# Minibinder variants against the GON-1 disintegrin domain

The target is the disintegrin domain of GON-1 (a disintegrin and metalloproteinase with thrombospondin motifs) from Caenorhabditis elegans.

Target sequence: FVRDEPGKKYDAHQQCKFVFGPASELCPYMPTCRRLWCATFYGSQMGCRTQHMPWADGTPCDESRSMFCHHGACVRLAPESLTKI

Starting binder sequence: GKSIEEASEKDIIDFLRENGLEALENYTRRKGVTAREYLSLLLLPIKEKEKLADSPLFRKIFLSEETPPIPSPKQKRALKKFFNL

Here is the predicted structure of the unmutated complex.
Amino acid sequence: FVRDEPGKKYDAHQQCKFVFGPASELCPYMPTCRRLWCATFYGSQMGCRTQHMPWADGTPCDESRSMFCHHGACVRLAPESLTKI
Amino acid sequence: GKSIEEASEKDIIDFLRENGLEALENYTRRKGVTAREYLSLLLLPIKEKEKLADSPLFRKIFLSEETPPIPSPKQKRALKKFFNL
Repeated sequence: FVRDEPGKKYDAHQQCKFVFGPASELCPYMPTCRRLWCATFYGSQMGCRTQHMPWADGTPCDESRSMFCHHGACVRLAPESLTKI
Repeated sequence: GKSIEEASEKDIIDFLRENGLEALENYTRRKGVTAREYLSLLLLPIKEKEKLADSPLFRKIFLSEETPPIPSPKQKRALKKFFNL
């Protein structure tokens, strides 16, 4: 569930920083959730790379933050179904 | 501007060279795809890319051992303006 999942605390941008270092950012052109695509730089050139792992569960995958990654899929979860305290 | 389907491959290559995107031209040449094919896939809205994430073309371009070069946000805006996207 989303409540205590690591993606609730660390969004996809921060996940890229954990994987590829503090200069990395989430790659803005790539699909969500299935694979974590991170921007990297070599010289003046920007590229997108991945270690072929999904986004952390609970990571928001839309601008309205109404959908969250779950096992590599971007799904809609109702807040009440998360058993919030 | 004109749609990416209406632009000639030469026009696309000329635009890449004029905007500091020679790395994209070189990458597409090494992969045996046209600049049109690469940019058509790269510039799709993320929702549409999610539908194509397992396609042979996506795999050929983005899941190779080489890190695919991508436009910066500024260069992406220039591409969208040029292609009326």

All structures and binding effects described here are predicted by computation, and none has been measured.

## The target's R35–W37 patch and nearby strands

Mutant 1 carries the binder swaps L63->Q and P71->G and is expected to reduce affinity relative to the start, which remains the working design. Both positions lie in a loop, where L63 rests against target R35 and W37, and P71 meets target Y29 through packing and a backbone hydrogen bond. The mutant cannot be placed reliably, so a loss of nonpolar contact is only a plausible explanation.

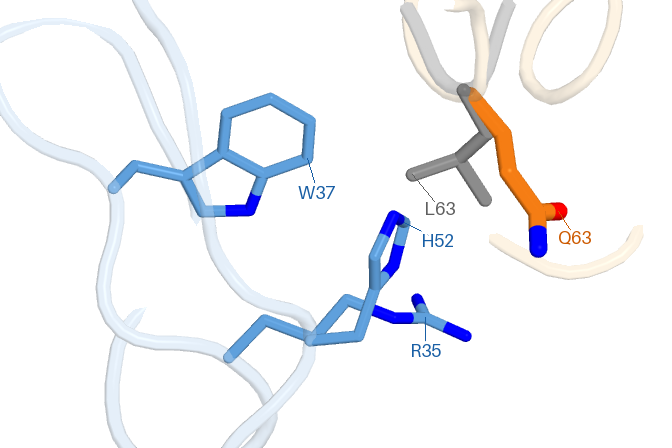
L63->Q beside target R35, W37 and H52, with the old side chain gray, the new one orange and target residues blue. The close-ups each come from a single predicted structure, whose polar contacts are dashed; only those that persist from model to model count as bonds in the text.

Mutant 2 combines A53->E with L63->I, for a large expected enhancement of affinity, and becomes the working design. In helix 4, A53 only grazes target R34 and R35, whereas E53 lies against target P31. I63 keeps leucine's partners, target R35 and W37. A longer, acidic side chain may suit this arginine-bearing surface, but neither swap is tested alone.

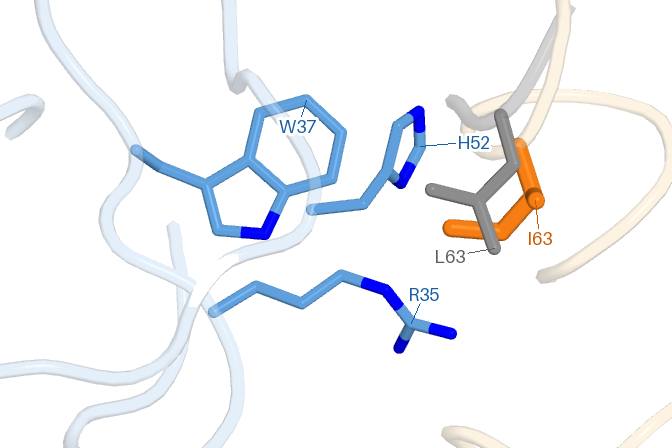
L63->I with target R35, W37 and H52.

In mutant 3, T67->G and P69->F are expected to reduce affinity sharply and are dropped. Loop residue T67 lies across target Y42, G47, C48 and R49, its backbone hydrogen-bonded to Y42, while binder P69 touches target Q45. The new contacts are uncertain. Losing threonine's side chain and proline's rigidity may loosen the loop along the target's strands.

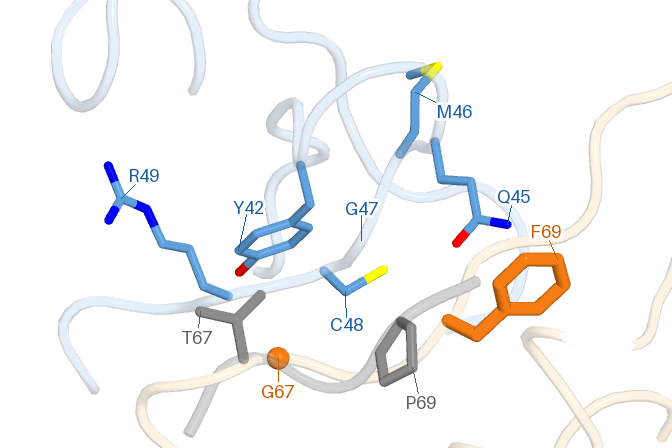
T67->G and P69->F alongside target Y42 and Q45 through R49.

## The target's loop around M30 and P31

Mutant 4 introduces E50->I in helix 4 and F58->I in helix 5. Expected affinity falls steeply, and neither is kept. Binder E50 contacts target P31 and hydrogen-bonds to target T32, while F58 covers target M30. No dependable binding mode emerges, but isoleucine supplies neither a hydrogen-bonding side chain nor an aromatic face for methionine, which may explain the decline.

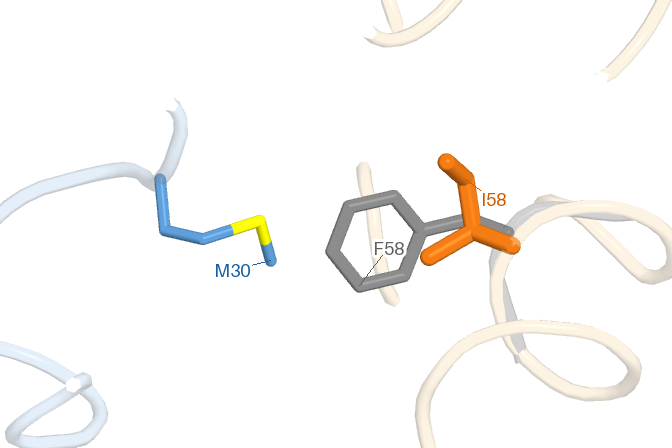
F58->I next to target M30.

Mutant 5, with E53->D, D54->V, F62->Y and I63->E, is expected to reduce affinity greatly and is set aside. In the working design, E53 touches target P31, D54 forms a salt bridge with target R34, and F62 and I63 together cover target M30, R35 and W37. The mutant's placement is unresolved; adding polar groups to the patch around target W37 is one possible cost.

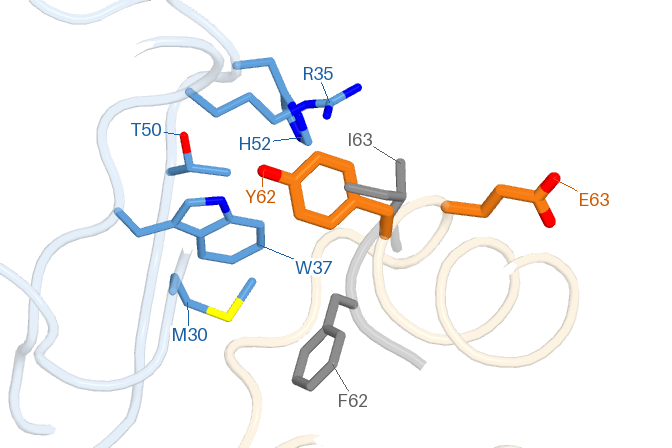
F62->Y and I63->E near target M30, R35, W37 and H52.

## The binder's extended loop and neighboring helices

For mutant 6, P68->Q and K76->F bring a large expected reduction in affinity, so the working design stands. Q68 preserves the loop's backbone hydrogen bond with target C48, and F76 in helix 6 meets target Y29 as lysine does. Elsewhere, binder A23 leaves target Q45 and E50 loses its bond to target T32, though E53 gains a salt bridge to target R35. These mixed changes do not explain so large a drop.

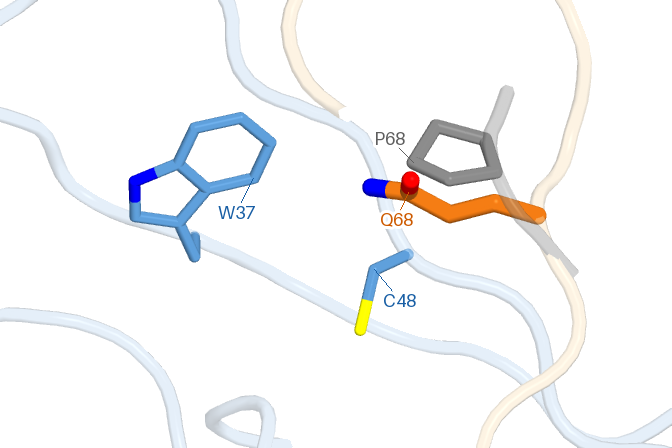
P68->Q beside target W37 and C48.

Mutant 7 pairs I46->E with T67->P and is expected to reduce affinity severely; both are discarded. I46 in helix 4 normally touches target M30, and T67 lies along the target's strands. Without a trustworthy complex the cause is speculative: glutamate puts charge beside methionine, and proline restricts the backbone and removes its amide hydrogen.

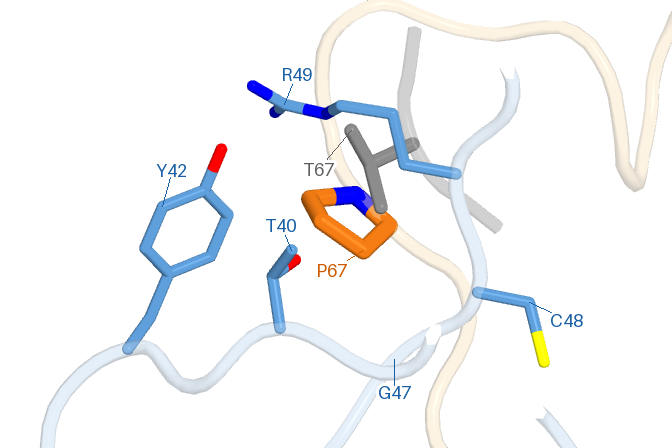
T67->P with target Y42, G47, C48 and R49.

Mutant 8 carries the loop swaps I63->L and E66->G, is expected to enhance affinity, and becomes the working design. The restored leucine contacts target R35 and W37 just as isoleucine does, and neither residue at binder position 66 steadily engages the target. Binder E53 gains a salt bridge to target R35, while binder R59 no longer sits close to target R34 and R35. Better charge pairing may underlie the gain, though the swaps' roles cannot be separated.

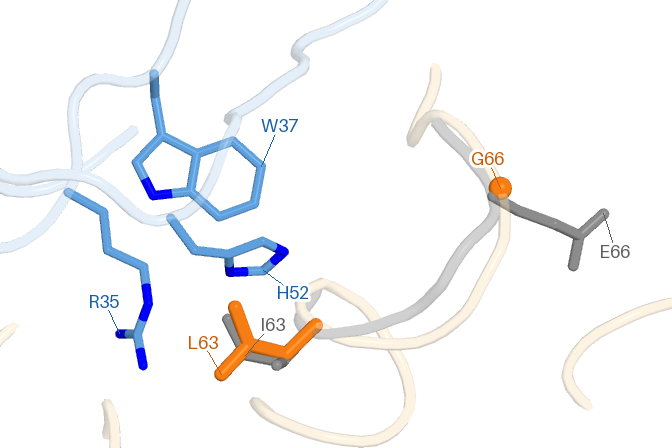
I63->L and E66->G, shown with target R35, W37 and H52.

With I46->F and I70->V, mutant 9 has reduced expected affinity and is not retained. Binder position 46 shifts from target M30 and P31 to P28, Y29 and M30. V70 keeps isoleucine's packing against target Y29 and M46 through C48, and its backbone bonds to target Q45 and M46, but binder T67 loses target R49. The bulkier ring or the shorter valine may fit less snugly.

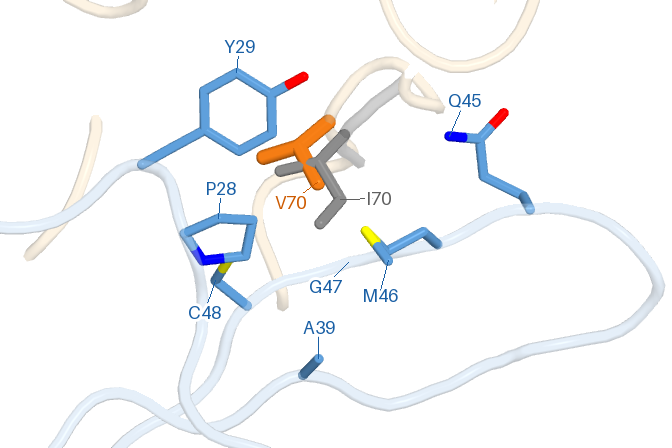
I70->V among target P28, Y29, A39 and Q45 through C48.

## The surface formed by target Y29, M30 and W37

Mutant 10 makes the swaps I46->H, K49->R, E53->V and F58->Y. A large reduction in affinity is expected, leaving the working design unchanged. Binder I46 and F58 ordinarily contact target M30, K49 hydrogen-bonds to the backbone of target Y29, and E53 pairs with target R34 and R35. The new arrangement is uncertain, but more polar rings near methionine and the missing acid could both contribute.

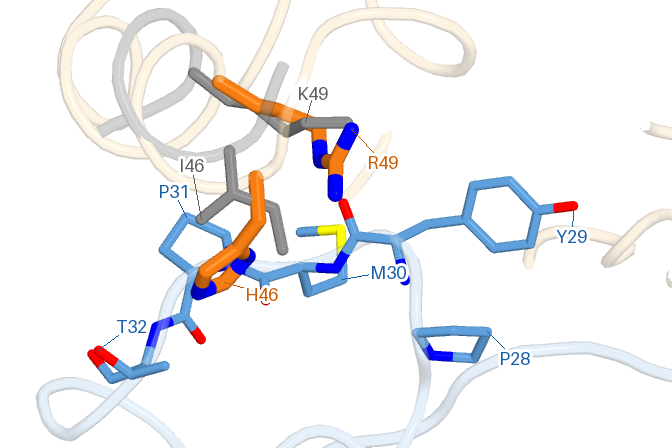
I46->H and K49->R beside target P28 through T32.

In mutant 11, I46->M, F58->Y, F62->Y and I70->T are expected to reduce affinity strongly, and none is carried forward. Binder I46, F58 and F62 converge on target M30, while I70 spans target Y29 and the M46 strand. The model yields no reliable replacement contacts. The added hydroxyl groups may be costly to bury against this largely nonpolar surface.

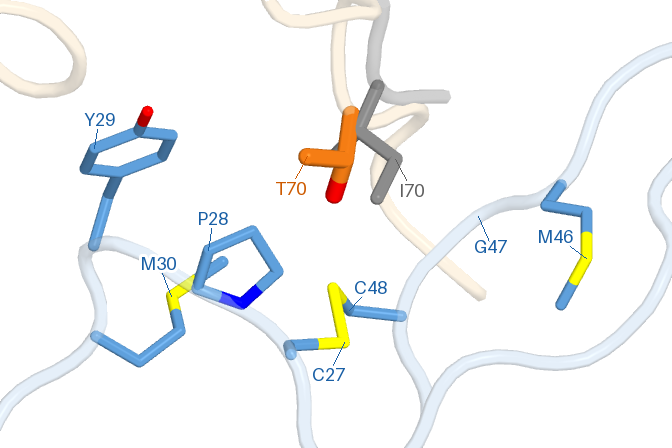
I70->T with target C27 through M30 and M46 through C48.

Mutant 12 combines S3->P, E65->G, P68->F and K76->D, which together are expected to enhance affinity and give the new working design. F68 retains proline's backbone bond with target C48 and adds packing against target M30, W37 and C48. D76 hydrogen-bonds to target Y29, where lysine simply rests against it. Binder loop positions 3 and 65 make no lasting contact before or after. The added aromatic surface plausibly helps offset losses such as T67's bond to target Y42, although no swap is isolated.

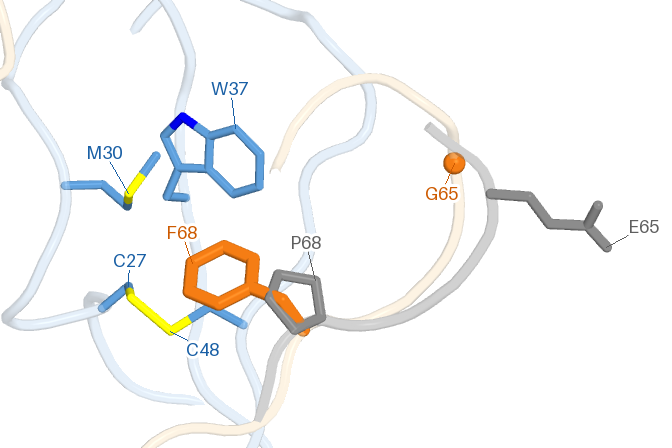
P68->F and E65->G, shown with target C27, M30, W37 and C48.

Mutant 13 introduces L42->K, F62->Y, L63->F and F68->Y; expected affinity drops far below that of the working design, which stays. L42 in helix 3 touches target Y29, and binder F62, L63 and F68 gather around target W37. How the mutant would dock is unclear. Added charge, hydroxyl groups or bulk could each disturb this hydrophobic packing.

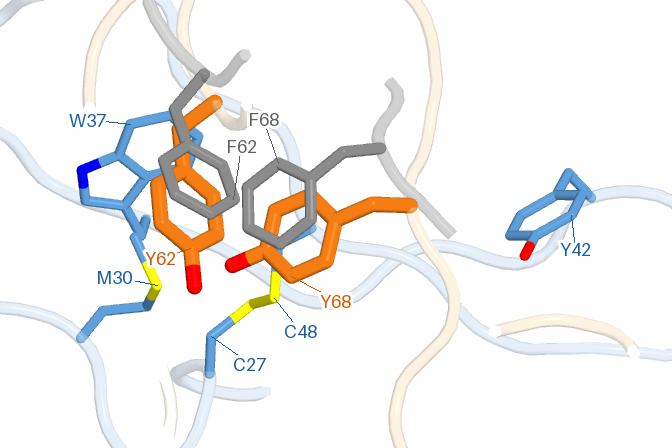
F68->Y and F62->Y near target M30, W37, Y42 and C48.

## The flanks at target R34 and Y29

Mutant 14, carrying E53->D and D54->T, is expected to leave affinity about the same and is not adopted. Binder E53 and D54 both form salt bridges with target R34. After the swaps, T54 has no steady partner, while D53 gives up target P31 but pairs with both R34 and R35. One well-placed acid may therefore be enough here.

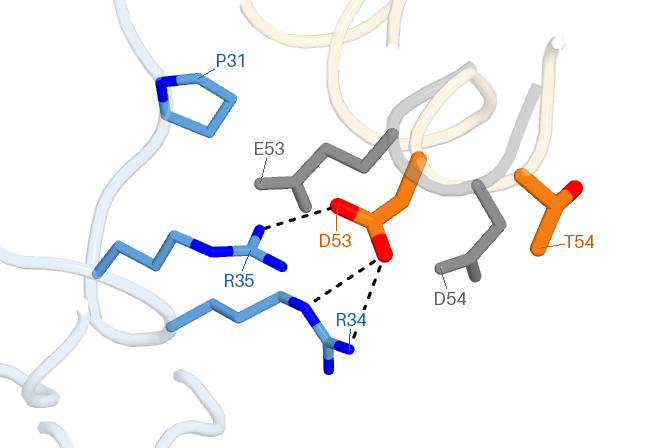
E53->D and D54->T beside target P31, R34 and R35.

In mutant 15, D54->S, T67->G, I70->L and D76->R are expected to reduce affinity greatly and are dropped. S54 loses the salt bridge to target R34, G67 only brushes the strand that threonine covers, and R76 touches target Y29 without aspartate's hydrogen bond. L70 keeps the backbone bonds but trades target Y29 for C27. Binder L42 also leaves target Y29, and F58 and F62 leave target M30, suggesting that the interface loosens broadly.

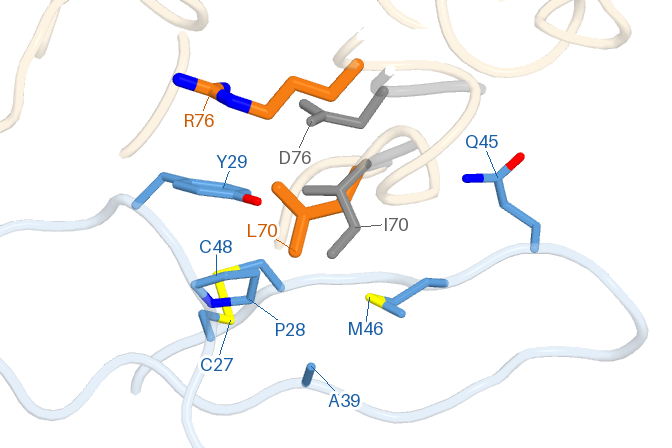
I70->L and D76->R with target C27, P28, Y29, Q45, M46 and C48.

Mutant 16 pairs L42->M with I46->V. Essentially no change in affinity is expected, and the working design is kept. M42 takes over leucine's contact with target Y29, while the shorter V46 loses that tyrosine but still reaches target M30 and P31. These positions appear to tolerate modest changes that keep them aliphatic.

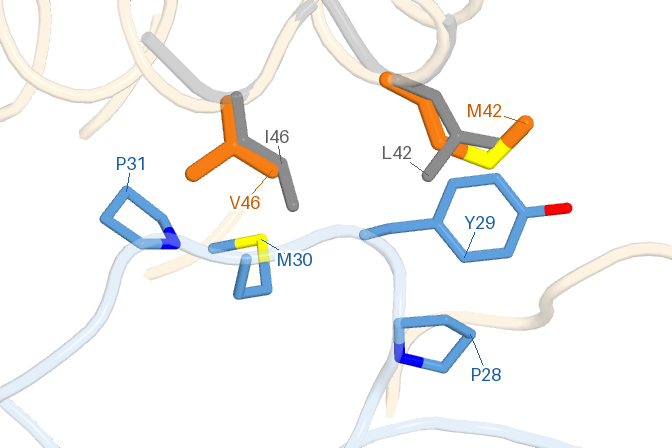
I46->V and L42->M alongside target P28 through P31.

## The whole interface

The best design overall is mutant 12, whose expected affinity is greatly enhanced over the start. It carries S3->P, A53->E, E65->G, E66->G, P68->F and K76->D.

Final binder sequence: GKPIEEASEKDIIDFLRENGLEALENYTRRKGVTAREYLSLLLLPIKEKEKLEDSPLFRKIFLSGGTFPIPSPKQDRALKKFFNL

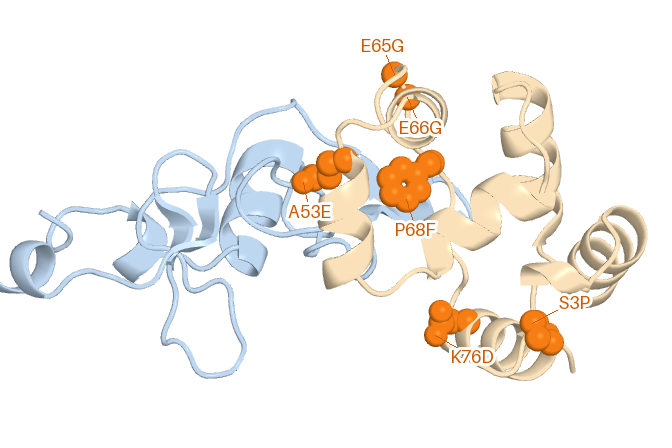
The final complex, with the target pale blue, the binder pale orange and side chains that differ from the start as orange spheres.

The predictions favor a hydrophobic center over target Y29, M30, P31 and W37, built from aliphatic residues at binder positions 42 and 46, phenylalanines at 58, 62 and 68, and leucine or isoleucine at 63. Along the target's Q45–R49 strand, they favor threonine at binder position 67, isoleucine at 70, and backbone hydrogen bonds from 68 and 70. At the edges, the preferred binder offers an acid at 53 or 54 to target R34, and hydrogen bonds from K49 and D76 to target Y29.

The predictions disfavor polar or charged groups in the hydrophobic center, including tyrosine in place of phenylalanine, as well as glycine or proline at binder position 67 and replacement of I70. Because every mutant combines swaps, these preferences are inferred from patterns across the series.